The starting design was a 68-residue minibinder that laid two helices against a bacterial RyR domain-containing protein.

Target sequence, possibly one domain of the protein: MNVTQIARIAHEVNRAYCKSIGDDSHLPWGKASPAERDAAQMSVTAMMRGFQTPEQIHEAWRKELALSGWAHGLRYDPAKKTHPHLVDYASLPLTMRTRDALFLAVMRGAMLQGDPEESAK

Starting binder sequence: QIDPEELVEAIADALEETLEEYPDNGGTESIIRSVREFLAEVLEEIDPDEDYRELLDEFEERLFERLQ

Modelled complex:
Amino acid sequence: MNVTQIARIAHEVNRAYCKSIGDDSHLPWGKASPAERDAAQMSVTAMMRGFQTPEQIHEAWRKELALSGWAHGLRYDPAKKTHPHLVDYASLPLTMRTRDALFLAVMRGAMLQGDPEESAK
Amino acid sequence: QIDPEELVEAIADALEETLEEYPDNGGTESIIRSVREFLAEVLEEIDPDEDYRELLDEFEERLFERLQ
Repeated sequence: MNVTQIARIAHEVNRAYCKSIGDDSHLPWGKASPAERDAAQMSVTAMMRGFQTPEQIHEAWRKELALSGWAHGLRYDPAKKTHPHLVDYASLPLTMRTRDALFLAVMRGAMLQGDPEESAK
Repeated sequence: QIDPEELVEAIADALEETLEEYPDNGGTESIIRSVREFLAEVLEEIDPDEDYRELLDEFEERLFERLQ
């Protein structure tokens, strides 16, 4: 299974999850923009290089935004650089933690591909 | 306010639609098992007093049966 196939599966699983919590804003993989598909493929490639937990991904995102001048705020506001999820991982809503962890679950399963070498260590 | 049956069904639907196009014994089975483990962790956090094993067994059976 290649990077594009994994990215499609992860995208559709994430879209289904978001829809189940009332967020219908994501498009099917075939209708997603080229930029969106490229971003998903880059995420798959990046995670293949560095196996990460949902907490590690969240903390890396927070650190990157903090270095760019973003701070916690009640609303997402790019003009003021505030974001409501710029809190520690344990303080994130369960729905947000679930979304990130689900994406990683697809990635983890795809990377194993029935390979016993990871389990034999 | 995550509804366990709604969540599991939505994820099963998405996996069915996507994995059907890429029938790969090692990759698809590993994805199904990994997602099941994730769902078990989420459901335990939501409601630790409830047993969702039968729901998750049905999830796996549905997906494995579809991919045969």

All structures and binding effects described here are computed predictions, not measurements.

The binder's first helix ran along the target helix spanning Gln5 to Tyr17. Binder Ile11, Ala14 and Leu15 surrounded target Val13, binder Thr18 and Leu19 met target Ile9, and binder Glu21 formed a salt bridge with target Arg8. The second helix covered the target from Leu94 to Ala110, with binder Ile31 and Phe38 resting on largely nonpolar surface.

## Design 1

Carrying Ile2 to Pro and Glu21 to Asp, the binder was predicted to attach far more firmly than the starting design. In the N-terminal loop, Pro2 lay against target Ser20 and Ile21, whereas Ile2 had met Leu94 and Thr95. Asp21 kept the salt bridge to target Arg8, which gained contacts with binder Thr18 and Tyr22, although binder Glu45 lost its bridge to target Arg97. The first helix may have seated better, but neither substitution was tested alone. This design became the current lead.

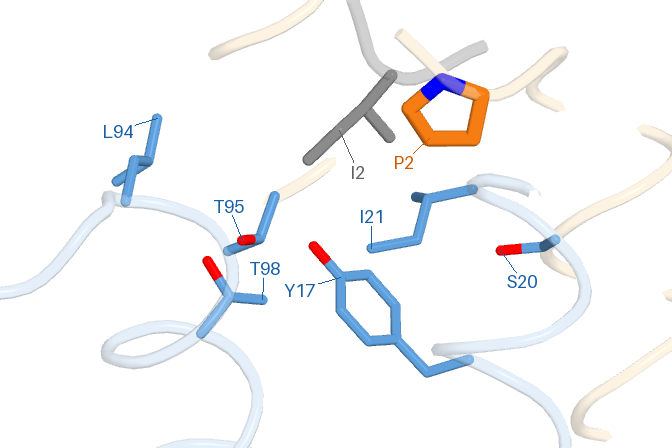
Ile2 to Pro near target Ser20, Ile21, Leu94 and Thr95, with the old side chain gray, the new one orange and target residues blue. Each close-up shows one of several predicted models, with close polar atoms joined by dashes; the text goes by what most predictions agree on, which may be fewer bonds.

## Design 2

With Ile11 to Arg, modelled binding appeared greatly diminished relative to the current lead. Ile11, in the first helix, had covered target Val13 and Ala16, and the variant could not be placed reliably. This nonpolar patch probably could not accommodate a long, charged side chain.

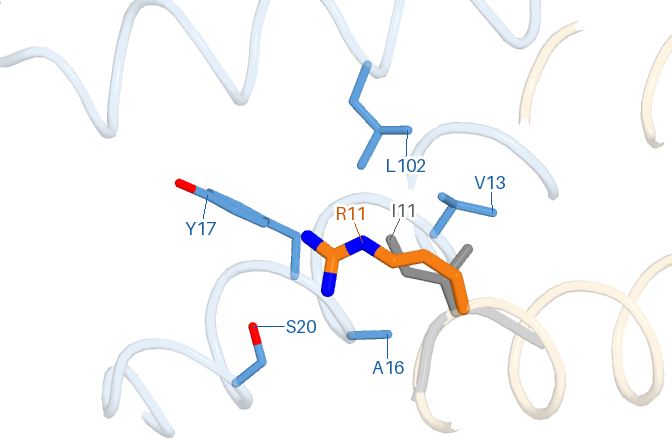
Ile11 to Arg, overlaid on the earlier pose beside target Val13, Ala16 and Tyr17.

## Design 3

For the variant with Thr18 to Gly and Arg33 to Tyr, predicted affinity fell sharply. Thr18 had fitted against target Arg8, Ile9 and Glu12, whereas glycine only grazed the first two. Position 33, in the second helix, made no lasting contact in either form. Lost packing and a more flexible first helix were plausible causes.

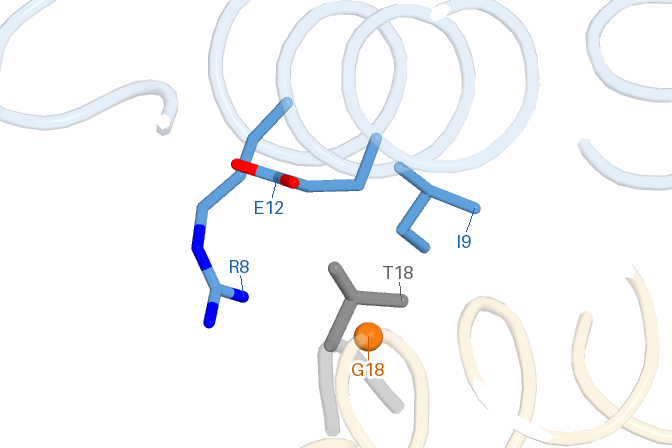
Thr18 to Gly beside target Arg8, Ile9 and Glu12.

## Design 4

Leu15 to Val with Glu17 to Gln was predicted to strongly disfavor complex formation. In the first helix, Leu15 had rested on target Val13, while Glu17 had only brushed target Arg8. No dependable binding orientation emerged, and this pair alone could not show which substitution was responsible.

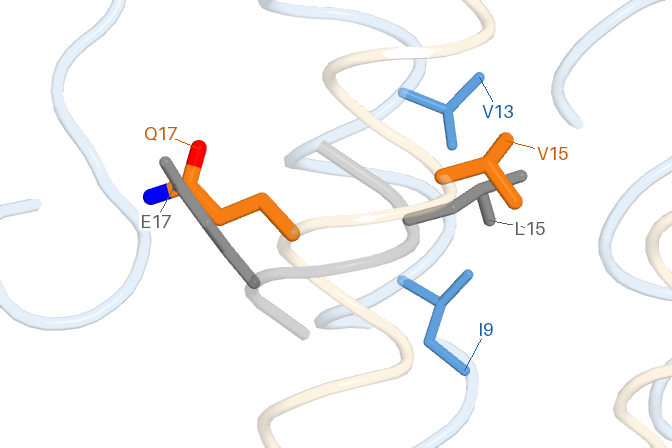
Leu15 to Val and Glu17 to Gln, with target Ile9 and Val13.

## Design 5

Carrying Asn25 to Leu and Ile31 to Val, the binder was expected to attach less firmly. Both Asn25, in the connecting loop, and Ile31, in the second helix, had touched target Met1, and neither replacement did. Val31 still reached target Gly109 and Ala110, so uncovering Met1 may have contributed to the decline.

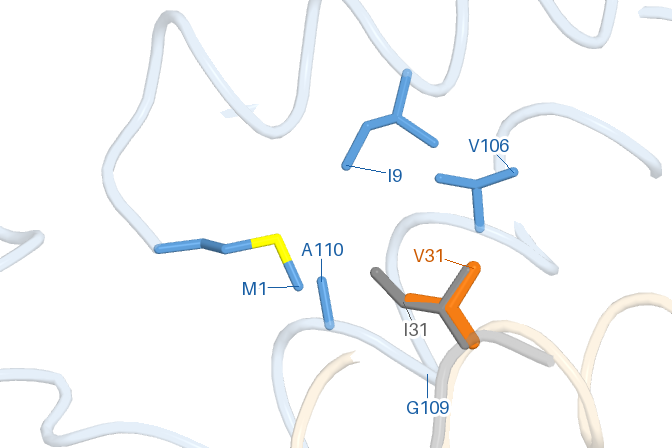
Ile31 to Val near target Met1, Gly109 and Ala110.

## Design 6

In the presence of Leu15 to Val alone, computed binding appeared much diminished. The binder again lacked a reliable placement, so this substitution was sufficient to reproduce the loss in design 4. Valine is shorter than leucine and branches next to the backbone, which may have weakened both the helix and its fit against target Val13.

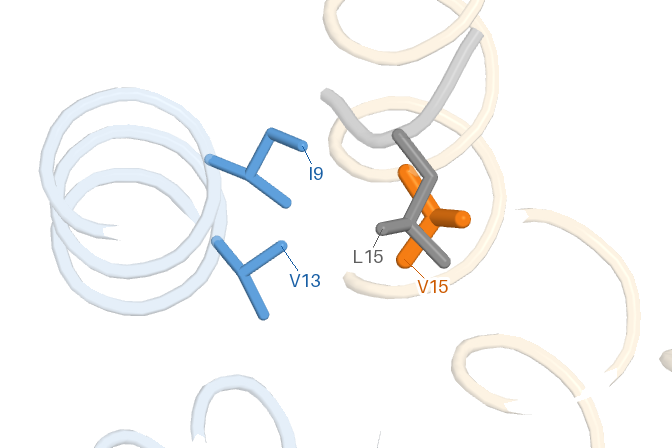
Leu15 to Val beside target Ile9 and Val13.

## Design 7

For the variant with Leu7 to Val and Ala14 to Leu, predicted affinity fell steeply. Along the first helix, Leu7 had contacted target Tyr17, and Ala14 had sat against target Glu12 and Val13. The variant's orientation was uncertain, and either shorter reach at position 7 or crowding at position 14 could have been responsible.

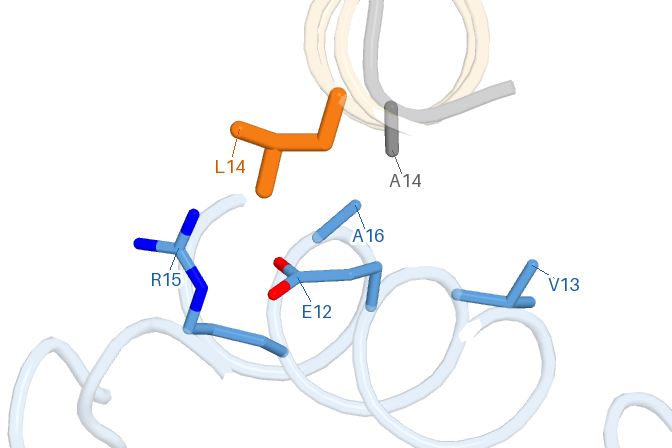
Ala14 to Leu beside target Glu12, Val13, Arg15 and Ala16.

## Design 8

Glu45 to Arg likely favored complex formation, according to the prediction. Late in the second helix, Glu45 had scarcely reached target Leu94. Arginine lay against that residue and hydrogen-bonded to target Thr98, suggesting that both its aliphatic stem and its polar tip were useful. Binder Ala10 also gained contact with target Ala16. The substitution was carried forward in the current lead.

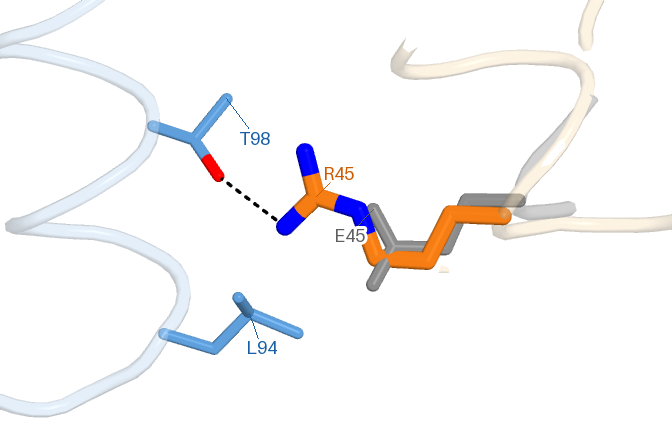
Glu45 to Arg beside target Leu94 and Thr98.

## Design 9

Carrying Leu15 to Met and Arg45 to Gly, the binder was predicted to attach about as firmly as the current lead. Met15 only skimmed target Val13, and Gly45 gave up the contacts with target Leu94 and Thr98. These losses did not explain the level outcome. Neither substitution was kept.

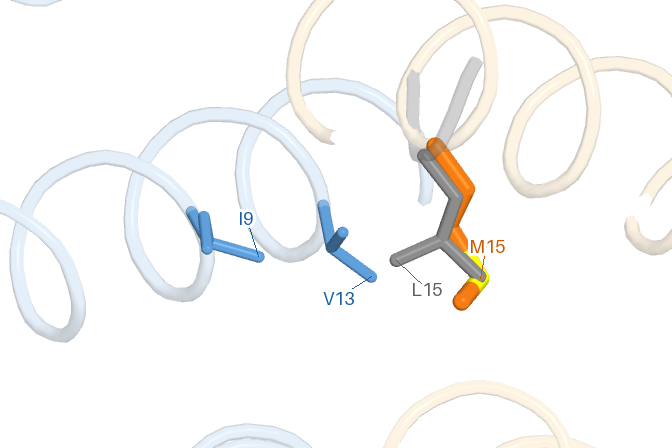
Leu15 to Met beside target Ile9 and Val13.

## Design 10

With Gly27 to Met, modelled binding appeared essentially unaffected. Early in the second helix, glycine had hardly touched target Gly109, whereas methionine reached target Met1, Ala110 and Gln113. Binder Tyr22 lost its hydrogen bond to target Arg8, possibly offsetting the added packing. The current lead was unchanged.

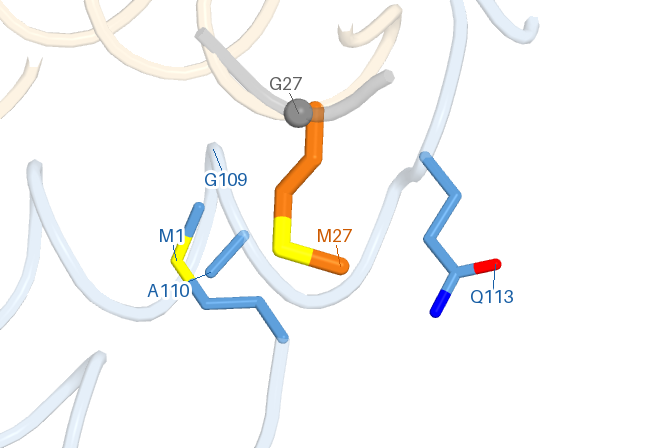
Gly27 to Met among target Met1, Gly109, Ala110 and Gln113.

## Design 11

For the Asp21 to Trp variant, predicted affinity fell. Tryptophan at this loop position still lay against target Arg8 but could not form aspartate's salt bridge. Charge pairing therefore seemed more useful here than aromatic bulk.

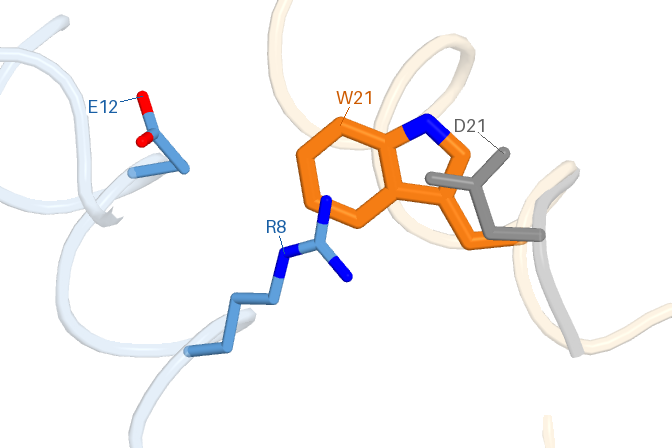
Asp21 to Trp beside target Arg8 and Glu12.

## Design 12

Gly26 to Leu with Ile31 to Ser was computed to heavily disfavor complex formation. Gly26 had made no stable contact, whereas Ile31 had covered target Met1, Gly109 and Ala110. The variant had no well-defined position on the target. A small polar serine probably suited that patch poorly, although leucine could also have disturbed the start of the second helix.

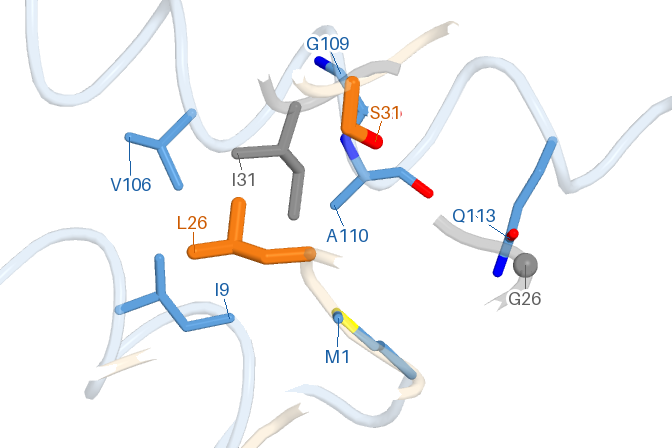
Ile31 to Ser and Gly26 to Leu, overlaid on the earlier pose near target Met1, Gly109 and Ala110.

## Design 13

Carrying Tyr22 to Leu and Asp24 to Asn, the binder was predicted to attach more firmly. In the connecting loop, Leu22 retained tyrosine's contact with target Gln5 but lost the packing against Ile9 and the hydrogen bond to Arg8. Binder position 24 had no persistent contact before or after. The contacts did not account for the gain, and both substitutions entered the current lead.

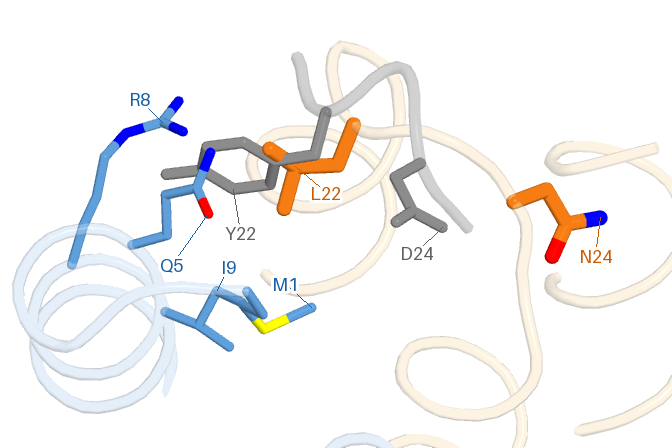
Tyr22 to Leu and Asp24 to Asn, with target Gln5, Arg8 and Ile9.

## Design 14

In the presence of Gln1 to Ser and Val42 to His, computed binding appeared little changed. The binder's first residue lost a marginal contact with target Leu94. In the second helix, His42 engaged target Thr98 more fully than valine had, but binder Arg45 lost its hydrogen bond there, and binder Ile11 left target Ala16 and Tyr17. Gains and losses may have cancelled, and the pair was not retained.

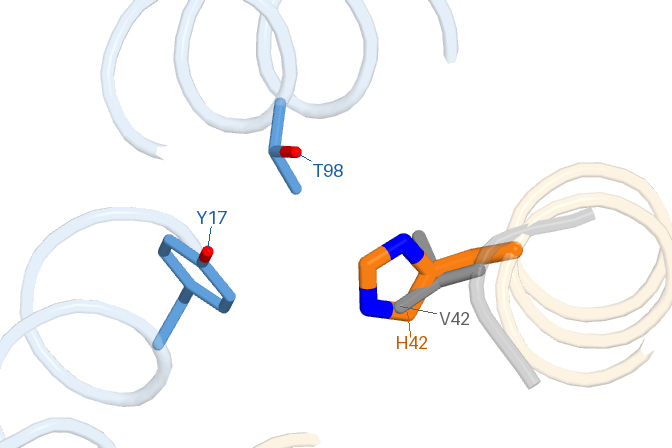
Val42 to His beside target Tyr17 and Thr98.

## Design 15

For the variant with Gly26 to Asn and Val35 to Trp, expected affinity fell sharply. Gly26 had lightly touched target Gln113, and Val35, midway along the second helix, had grazed target Leu102, Ala105 and Val106. No reliable complex emerged. Tryptophan may have been too large for that space, although its effect was not isolated.

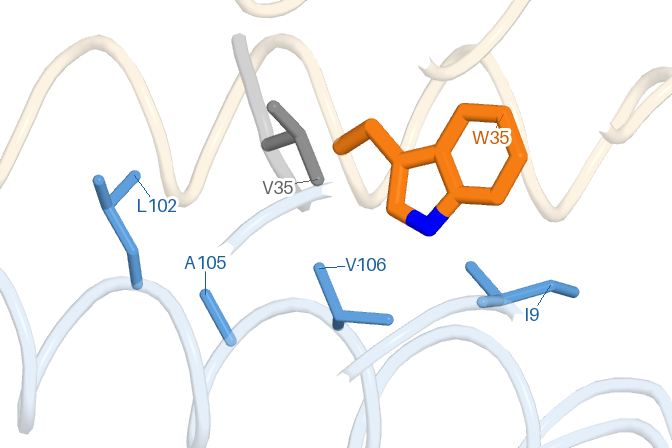
Val35 to Trp near target Leu102, Ala105 and Val106.

## Design 16

Asn25 to Lys with Gly26 to Pro was predicted to strongly disfavor complex formation. Position 25 still made no lasting contact, Pro26 only brushed target Met1 and Gln113, and binder Ala10 left target Ala16. These modest changes explained little, but proline may have strained the backbone where the loop entered the second helix.

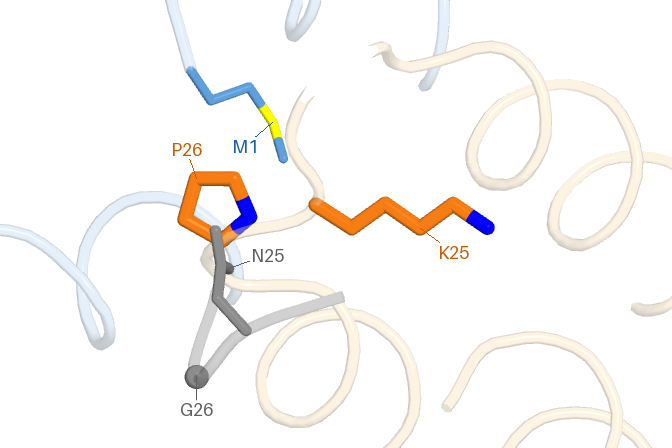
Gly26 to Pro and Asn25 to Lys near target Met1, with the old binder overlaid on the new pose.

## Design 17

Carrying Ala14 to Ile and Leu15 to Met, the binder was expected to attach far less firmly. Ile14 kept alanine's contacts with target Glu12 and Val13 and added Ala16, which binder Ala10 lost. Met15 stayed on target Val13. Because methionine had been tolerated in design 9, albeit in another combination, bulk at position 14 was the likelier cause.

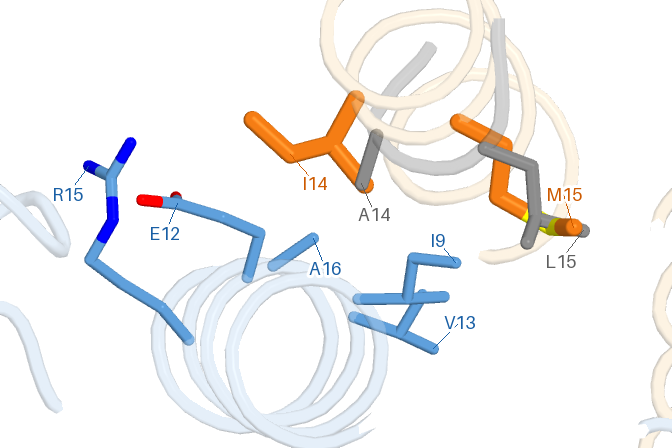
Ala14 to Ile and Leu15 to Met beside target Glu12, Val13 and Ala16.

## Design 18

With Leu19 to Ala and Phe38 to Tyr, modelled binding appeared greatly diminished. Ala19, ending the first helix, no longer reached target Ile9. Tyr38 retained phenylalanine's contacts with target Thr98, Ala101 and Leu102, but binder Arg45 lost its hydrogen bond to Thr98. Lost packing or a poorly accommodated hydroxyl may have outweighed a new salt bridge between binder Glu20 and target Arg8.

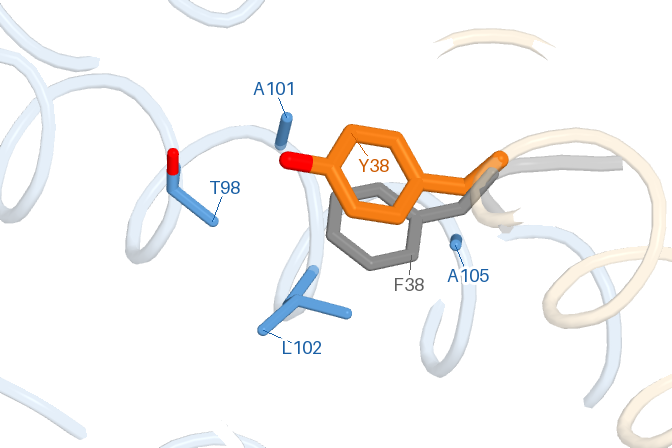
Phe38 to Tyr among target Thr98, Ala101, Leu102 and Ala105.

## Design 19

For the variant with Thr18 to Ser and Gly27 to Met, predicted affinity fell far below that of the current lead. Ser18 touched target Ile9 and made a backbone hydrogen bond with Arg8, but lost threonine's contact with Glu12. Met27 reached target Met1 and Gln113, and the binder shifted. Since Gly27 to Met alone had been neutral in an earlier lead, loss of threonine's methyl group was the more probable cause.

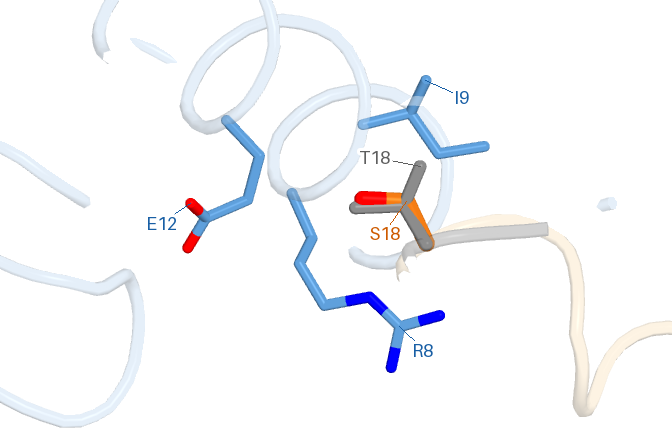
Thr18 to Ser beside target Arg8, Ile9 and Glu12.

## Final design and target preferences

Design 13 was the best overall, with far better predicted binding than the start. It combined Ile2 to Pro, Glu21 to Asp, Tyr22 to Leu, Asp24 to Asn and Glu45 to Arg.

Final binder sequence: QPDPEELVEAIADALEETLEDLPNNGGTESIIRSVREFLAEVLERIDPDEDYRELLDEFEERLFERLQ

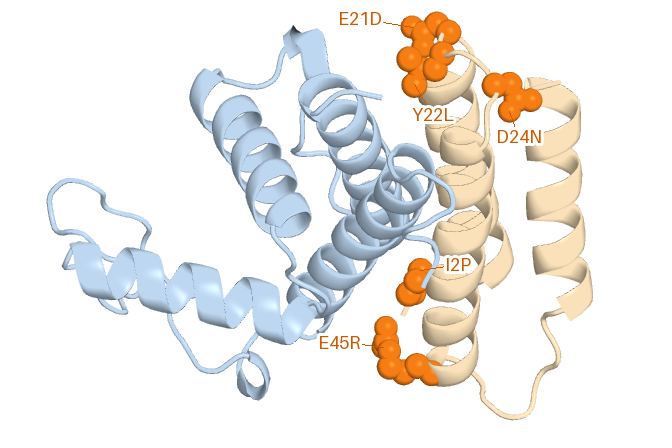
The final complex, with the target pale blue, the binder pale orange and side chains that differ from the start as orange spheres.

The predictions favored a closely fitted, mostly nonpolar first helix along target Ile9, Val13, Ala16 and Tyr17. On the binder, this meant aliphatic side chains at Leu7, Ile11, Leu15 and Leu19, small ones at Ala10 and Ala14, and threonine at position 18. In the second helix, hydrophobic Ile31 covered target Met1, Gly109 and Ala110, Phe38 covered target Thr98, Ala101 and Leu102, and Ser34, never varied, hydrogen-bonded to the backbone of target Ala105. Around this core, the favored binder placed Pro2 by target Ser20 and Ile21, acidic Asp21 at target Arg8, Leu22 on target Gln5, and Arg45 across target Leu94 and Thr98.

The clearest features to avoid, each predicted to weaken binding on its own, were arginine at binder position 11, valine at 15 and tryptophan at 21. Paired substitutions also argued, less directly, against bulk at 14 or 35, smaller side chains at 18, 19 or 31, and proline at 26. Predicted gains came from the edges of the interface, while substitutions in its core were at best tolerated.